# A helical minibinder against a DUF1330 protein

Target, a DUF1330 domain-containing protein from Alteromonadales: MKCYVITNYSVDQNKLDEYLEYTKKATEITTKFGGRLLVASQENQVVEGHPENIIAVIEFDSKEQAQMWYTSEEYTAIKDLRTKVTIAGWLIFSDEFKL

Starting design, an 84-residue minibinder: GKVSFAELIAMSREERREFEAENGIEVDEDEEEDEDEGEKARAKRVFRNWALAQIVLVARARHPNGSKETLREEIRKLVRKFYQ

The two are predicted to dock like this:
Amino acid sequence: MKCYVITNYSVDQNKLDEYLEYTKKATEITTKFGGRLLVASQENQVVEGHPENIIAVIEFDSKEQAQMWYTSEEYTAIKDLRTKVTIAGWLIFSDEFKL
Amino acid sequence: GKVSFAELIAMSREERREFEAENGIEVDEDEEEDEDEGEKARAKRVFRNWALAQIVLVARARHPNGSKETLREEIRKLVRKFYQ
């Protein structure tokens, strides 16, 4: 059963180089753990609410695989870098809808 | 006006290939054998596009009123800095 990592955030404009370093490392690590990027957009049409401007959705083959990625030594090593370069937002795991 | 992320991503295949070659980016675009293999190939392309999307986001933040050529030059510089 697929699991989706859904995240909504904005980037600190004073730390854009550090943000690019994070995205390079995160891309490599996410790919290693089988994550597939389905959505990545900064130009979202806001219909309701006040989300941050960037949304990303990453698909994993299972919640266990998403947890392995998120808690891996590799990703854990860059979580502080992510926190330093992003402004308030959130990241959740959401399972595939099933009947 | 401004050059959107969608417009920069929609570079012609020749422009994109030249850009990737100039900046040392290797691309595996043509691995479609069945649905499962096509899905993996698509996932690889999406990750490359995500990397470019982040670079484009930074380039636009640095040049909010930049011309198409100014943005392309900044993107080339950023790709070279972080992907070489």
């Amino acid at each position: 059963m697929k699991c989706y990592v859904i995240t909504n955030y904005s980037v600190d404009q004073n730390k854009l180089d550090e943000y690019l370093e994070y995205t390079k490392k995160a891309t490599e690590i996410t790919t290693k753990f089988g994550g597939r990027l389905l959505v990545a957009s900064q130009e979202n049409q806001v219909v309701e609410g006040h989300p941050e401007n960037i949304i990303a959705v990453i698909e994993f083959d299972s919640k266990e695989q998403a947890q392995m990625w998120y808690t891996s030594e590799e990703y854990t090593a860059i979580k502080d870098l992510r926190t330093k370069v992003t402004i308030a937002g959130w990241l959740i795991f959401s399972d595939e809808f099933k009947l | 006006g401004k050059v959107s992320f969608a417009e920069l991503i929609a570079m012609s295949r020749e422009e994109r290939r030249e850009f990737e070659a100039e900046n040392g980016i290797e691309v595996d675009e043509d691995e479609e054998e069945d649905e499962d293999e096509g899905e993996k190939a698509r996932a690889k392309r999406v990750f490359r596009n995500w990397a470019l999307a982040q670079i484009v986001l930074v380039a636009r933040a640095r040049h909010p009123n930049g011309s198409k050529e100014t943005l392309r030059e900044e993107i080339r510089k950023l790709v070279r800095k972080f992907y070489q």

The site on the target spans helices and strands. Its helical side runs from Leu16 to Thr31, with Gln13 in the preceding loop. Its strand side includes Val11, Arg36, Leu37, Ala40, Ser41 and Ile54, with Gly35 and Gln42 in adjoining loops.

All structures and binding outcomes here are computed, not measured. The starting design has no reliably modelled position on the target. Each variant adds a pair of edits to the best design so far and is compared with it, so an outcome belongs to the pair.

## The binder's second helix

The first variant carries V58Y and R60W, and its predicted affinity is lower. Both edits put large aromatic side chains on the binder's second helix. The model places neither this variant nor its parent with confidence, so contacts cannot explain the difference. The starting design stays.

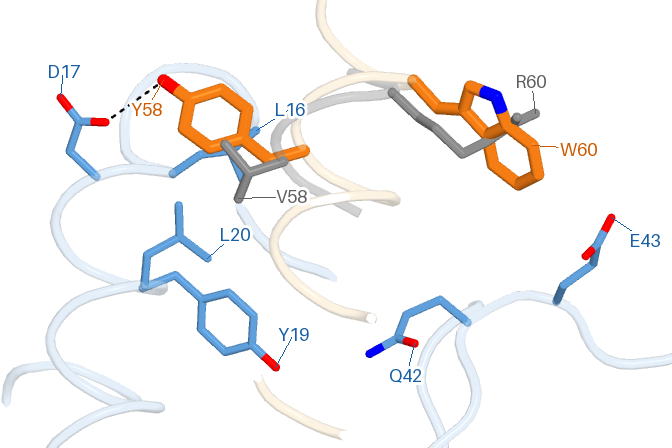
V58Y and R60W near target Leu16, Asp17, Tyr19 and Leu20, with old side chains in gray, new ones in orange and target residues in blue. The close-ups each come from a single predicted structure, whose polar contacts are dashed; the text counts only contacts that most of the models share.

E39Y with Q54W is disfavored by the calculation. Aromatic rings replace an acid and an amide on the same helix. Again no dependable binding position emerges to interpret, and neither edit is kept.

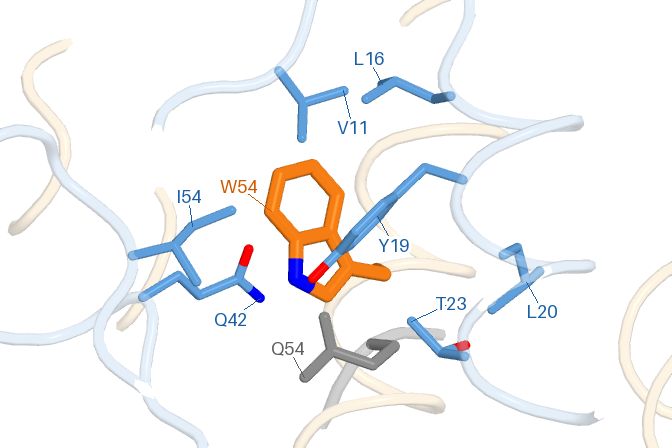
Q54W with target Leu16, Tyr19, Leu20, Thr23 and Gln42.

With A43S and L57Y, predicted affinity is far higher, and a defined complex appears. The binder's Tyr57 lies against target Val11, Tyr19, Gln42 and Ile54 and hydrogen-bonds to Gln13. Tyrosine plausibly suits this mixed surface because it offers both a broad ring and a polar tip. The binder's Ser43 only grazes target Gly35 and Arg36, although its share of the gain cannot be separated out. This variant becomes the best design so far.

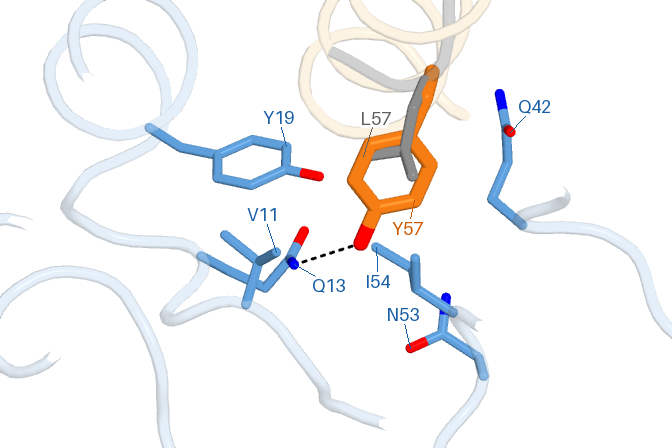
L57Y with target Val11, Gln13, Tyr19, Gln42 and Ile54.

## Along the target's helical face

Combining F47L with K81Y is strongly disfavored. The binder's Phe47 spans target Thr27, Thr30, Gly35 and Leu37, whereas leucine touches only Thr27 and Thr31, apparently unable to bridge from helix to strand. On the binder's third helix, Tyr81 gives up lysine's salt bridge to target Asp17 for contact with Leu20 and a backbone hydrogen bond to Lys24. The binder's Trp50 also loses target Gln42 and Ile54. Both edits are dropped.

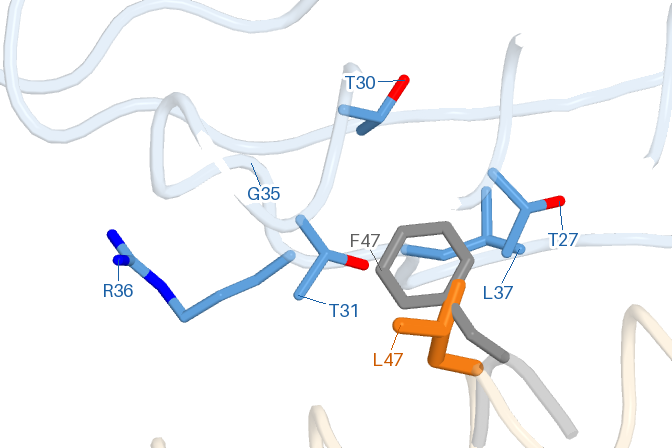
F47L with target Thr27, Thr30, Thr31, Gly35 and Leu37.

Next come I55V and Y57H, which give a far lower predicted affinity. In the parent, the binder's Ile55 rests on target Leu20, and its Tyr57 covers the patch around target Tyr19. Both replacements are smaller and may fall short of these partners, but the variant cannot be placed reliably enough to tell. Ile55 and Tyr57 stay.

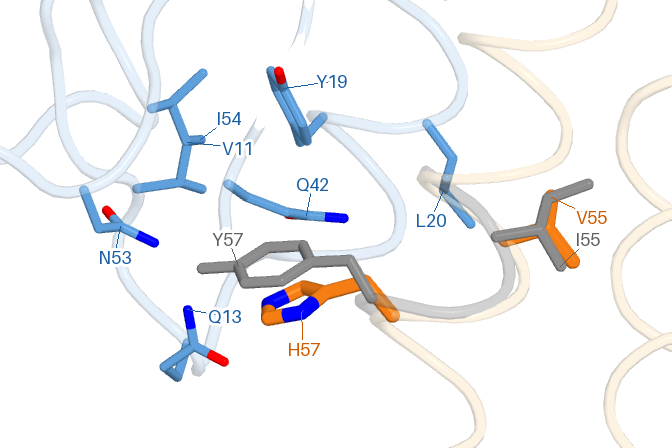
Y57H and I55V with target Val11, Gln13, Tyr19, Leu20 and Ile54.

The calculation strongly disfavors Q54F with A61G. The binder's Gln54 sits against target Tyr19 and Thr23 and hydrogen-bonds to Tyr19, a bond that a phenyl ring cannot replace. Glycine removes the light touch of the binder's Ala61 on target Gln13 and Leu16, and it tends to destabilize helices. The modelled complex becomes uncertain, and the pair is discarded.

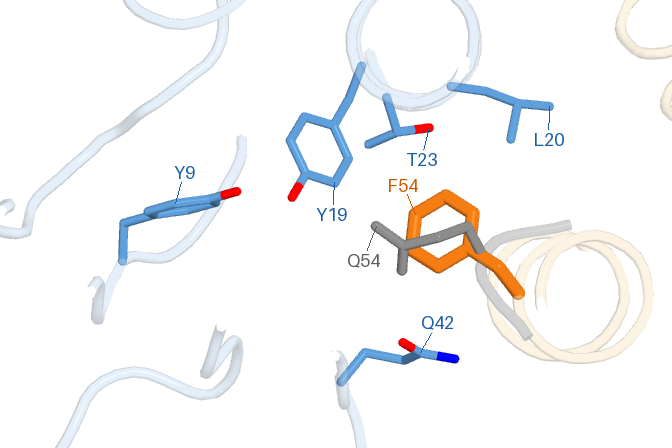
Q54F with target Tyr19, Leu20, Thr23 and Gln42.

A61V with K81M raises predicted affinity. Valine makes real contact with target Gln13 and Leu16, which alanine only brushes. Methionine forfeits the salt bridge to target Asp17 but lies along both Asp17 and Leu20. Elsewhere, the binder's Tyr57 loses its hydrogen bond to Gln13, and its Phe82 moves from target Asp17 and Glu21 to Lys24. The added nonpolar contact seems to outweigh the polar losses, and both edits are carried forward.

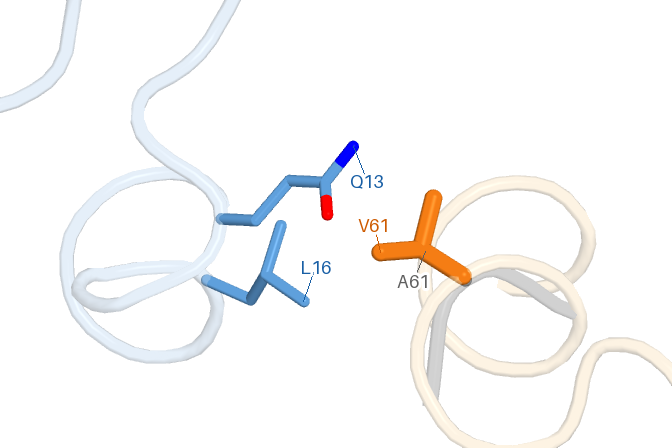
A61V with target Gln13 and Leu16.

For Q54Y with M81H, predicted affinity falls sharply. In the best design so far, the binder's Gln54 hydrogen-bonds to target Tyr19, Thr23 and Gln42. Tyrosine has a polar group too, but its bulky, rigid ring is unlikely to reproduce that arrangement. Histidine meanwhile replaces the flexible methionine beside target Asp17 and Leu20. With no trustworthy model of the complex, these explanations remain tentative, and the edits are not kept.

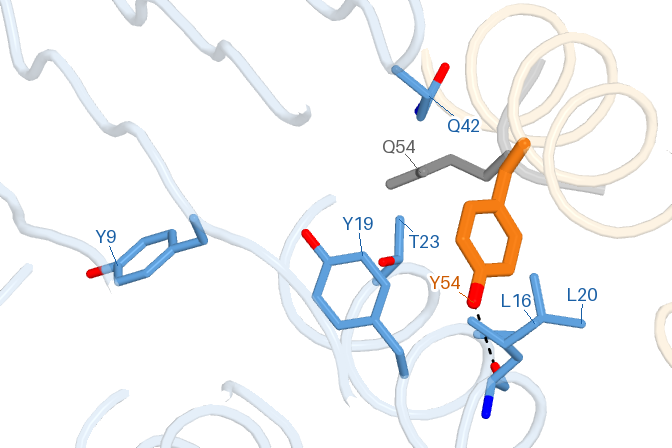
Q54Y with target Tyr19, Leu20, Thr23 and Gln42.

## Where the target's strands meet its helix

W50L paired with M81E is disfavored. The binder's Trp50 covers target Leu37, Ala40, Ser41, Gln42 and Ile54, while the smaller leucine reaches only Leu37 and Ala40. Glu81 brings a negative charge close to target Asp17, where repulsion is expected. A new hydrogen bond from the binder's Tyr57 to target Asn53 evidently does not compensate, so Trp50 and Met81 remain.

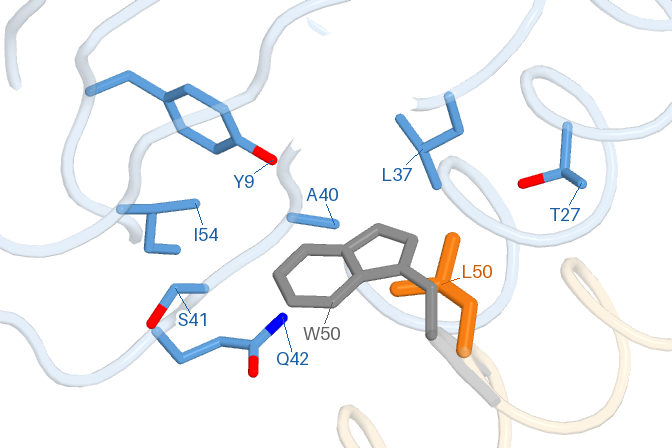
W50L with target Leu37, Ala40, Ser41, Gln42 and Ile54.

F19Y together with F47M is favored by the calculation. Position 19, on the binder's first helix, has no persistent target contact with either side chain. Met47 gives up target Gly35 but keeps Thr27, Thr30 and Leu37, so its long, flexible chain still bridges helix and strand. The binder's Phe82 gains target Thr23, while its Tyr57 loses Val11. These small shifts do not clearly explain the gain. The variant is now the best design so far.

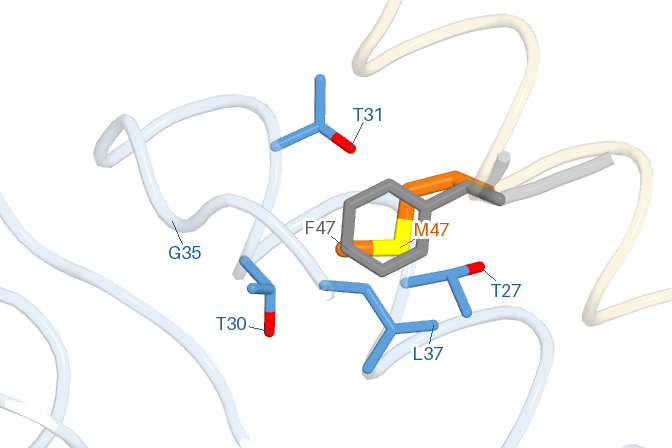
F47M with target Thr27, Thr30, Gly35 and Leu37.

Predicted affinity is much lower with E39G and M47I. Glycine removes the salt bridge and contact between the binder's Glu39 and target Arg36, though it also removes an acid near target Glu59. Ile47 touches Thr27 and Thr31 and misses Thr30 and Leu37, just as leucine does, suggesting that these branched side chains lack the reach. The binder's Ser43 also loses the hydrogen bond it makes in the parent to the backbone of target Gly35. Neither edit is retained.

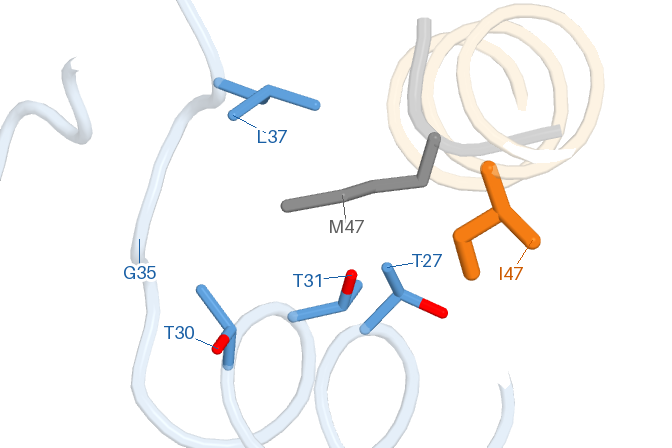
M47I with target Thr27, Thr30, Thr31 and Leu37.

The variant bearing W50R and M81N is heavily disfavored. Arginine is long, but it substitutes a charge for the broad ring that covers target Leu37, Ala40 and Ile54. Asparagine is shorter and more polar than the methionine lying on target Leu20. Loss of nonpolar contact is a reasonable guess, though the model no longer settles on a binding position. The pair is set aside.

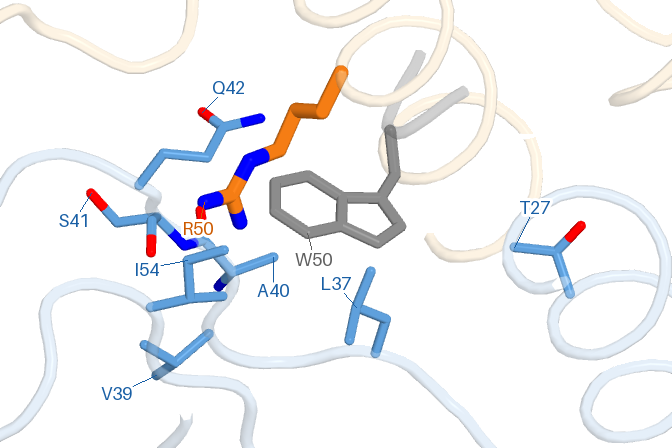
W50R, laid onto the earlier design's pose, with target Leu37, Ala40, Ser41, Gln42 and Ile54.

M47H and Y57T lower predicted affinity. His47 keeps target Thr27 and Leu37 and adds a hydrogen bond to Thr27, but loses Thr30. Thr57 hydrogen-bonds to target Gln42, yet gives up the tyrosine ring's contact with Tyr19, Gln42 and Ile54. The binder's Trp50 also loses Leu37. Here new hydrogen bonds appear to be a poor exchange for buried surface, and Met47 and Tyr57 stay.

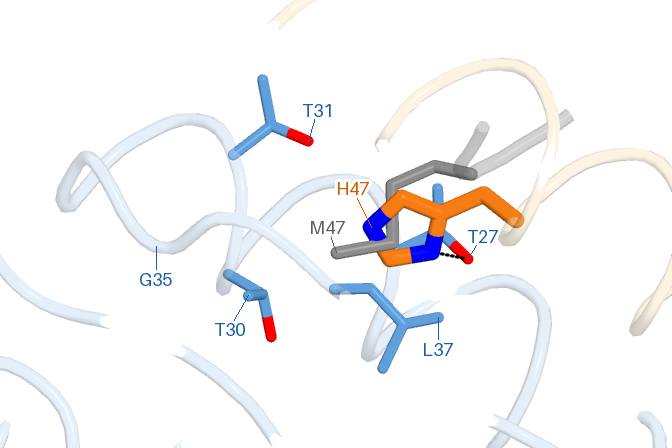
M47H with target Thr27, Thr30 and Leu37.

## The rim and center of the site

With S43A and V61F, the calculation gives a far lower affinity. Alanine lacks the hydroxyl that bonds to the backbone of target Gly35, and it only skims Arg36. Phe61 meets the same target residues as valine, Gln13 and Leu16, so its bulk finds no new partner. The binder's Gln54 loses its hydrogen bonds to target Thr23 and Gln42, perhaps because the helix sits differently. Both edits are dropped.

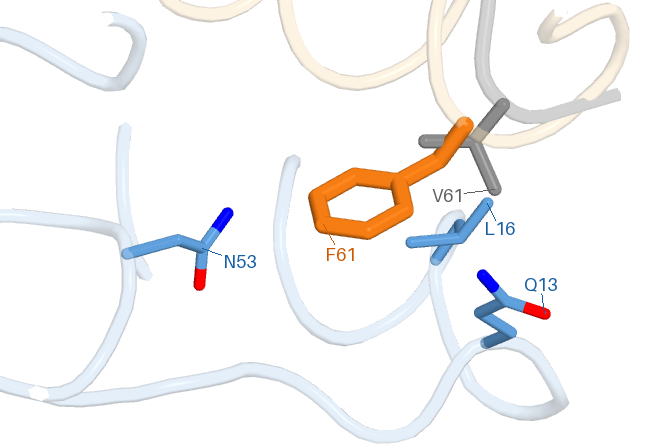
V61F with target Gln13, Leu16 and Asn53.

Q54I plus F82W is strongly disfavored. Ile54 on the binder still touches target Tyr19 and Thr23, but the glutamine's hydrogen bonds to them and to Gln42 are gone. Trp82 merely repeats phenylalanine's contacts with target Leu20, Thr23 and Lys24, while the binder's Ile55 and Met81 both lose Leu20. Unsatisfied polar groups and crowding by the larger ring could each contribute. The best design so far is unchanged.

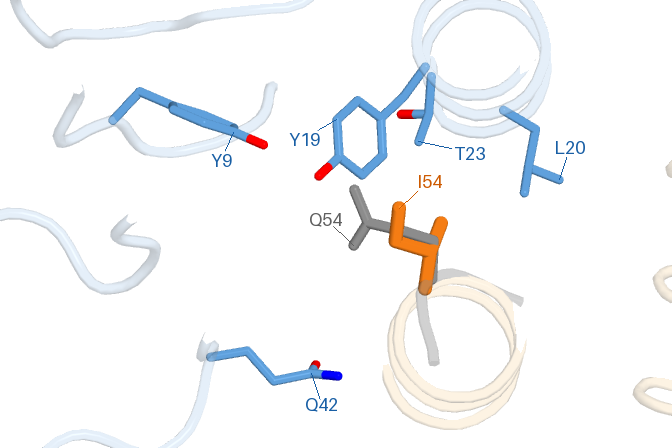
Q54I with target Tyr19, Thr23 and Gln42.

I55Y and V61S bring a large drop in predicted affinity. Tyr55 makes no lasting target contact where isoleucine rests on Leu20. Ser61 keeps target Leu16 and hydrogen-bonds to Gln13, and the binder's Tyr57 regains Val11 and Gln13. However, the binder's Val46 loses target Leu37 and its Trp50 loses Ser41 and Ile54, suggesting a looser fit along the strands. These edits are not kept.

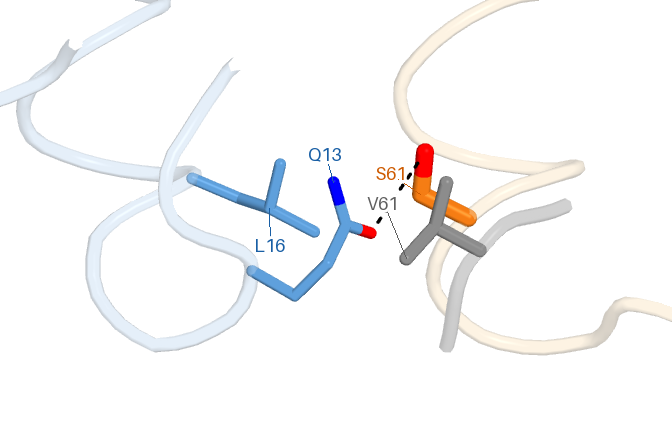
V61S with target Gln13 and Leu16.

## What the target asks of a binder

The best design overall carries F19Y, A43S, F47M, L57Y, A61V and K81M. Its predicted affinity is far higher than that of the start, and its interface is modelled with confidence.

Final sequence: GKVSFAELIAMSREERREYEAENGIEVDEDEEEDEDEGEKARSKRVMRNWALAQIVYVARVRHPNGSKETLREEIRKLVRMFYQ

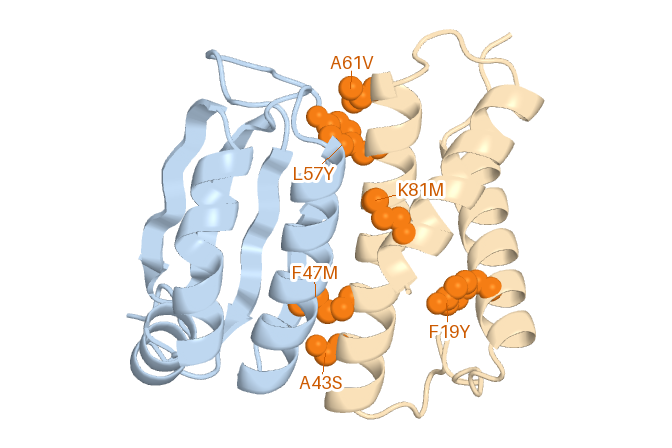
The final complex, with the target in pale blue, the binder in pale orange and the side chains that differ from the start as orange spheres.

The predictions favor a long binder helix lying between the target's helical face and its strands, supported by a neighboring helix. Because edits come in pairs, each single-position preference is an inference.

At the center, the favored arrangement has binder Trp50 spread over target Leu37, Ala40 and Ile54, and binder Tyr57 against target Tyr19, Gln42 and Ile54. Between these rings, the binder's Gln54 supplies hydrogen bonds to target Tyr19, Thr23 and Gln42. Position 47 is best served by a side chain that reaches both Thr30 and Leu37, as methionine and phenylalanine do.

Target Leu16 and Leu20 call for nonpolar partners of fitting size, supplied by binder Ile55, Val58, Val61, Leu78, Met81 and Phe82. Polar contacts line the rim: binder Glu39 pairs with target Arg36, binder Ser43 with the Gly35 backbone, and binder Arg62 with target Asp17.

The calculation disfavors variants that shrink or replace the rings at binder positions 50 and 57, put a ring or isoleucine at 54, or place leucine, isoleucine or histidine at 47. It also disfavors those with an acid at 81 beside target Asp17, or with extra bulk at 55, 61 or 82.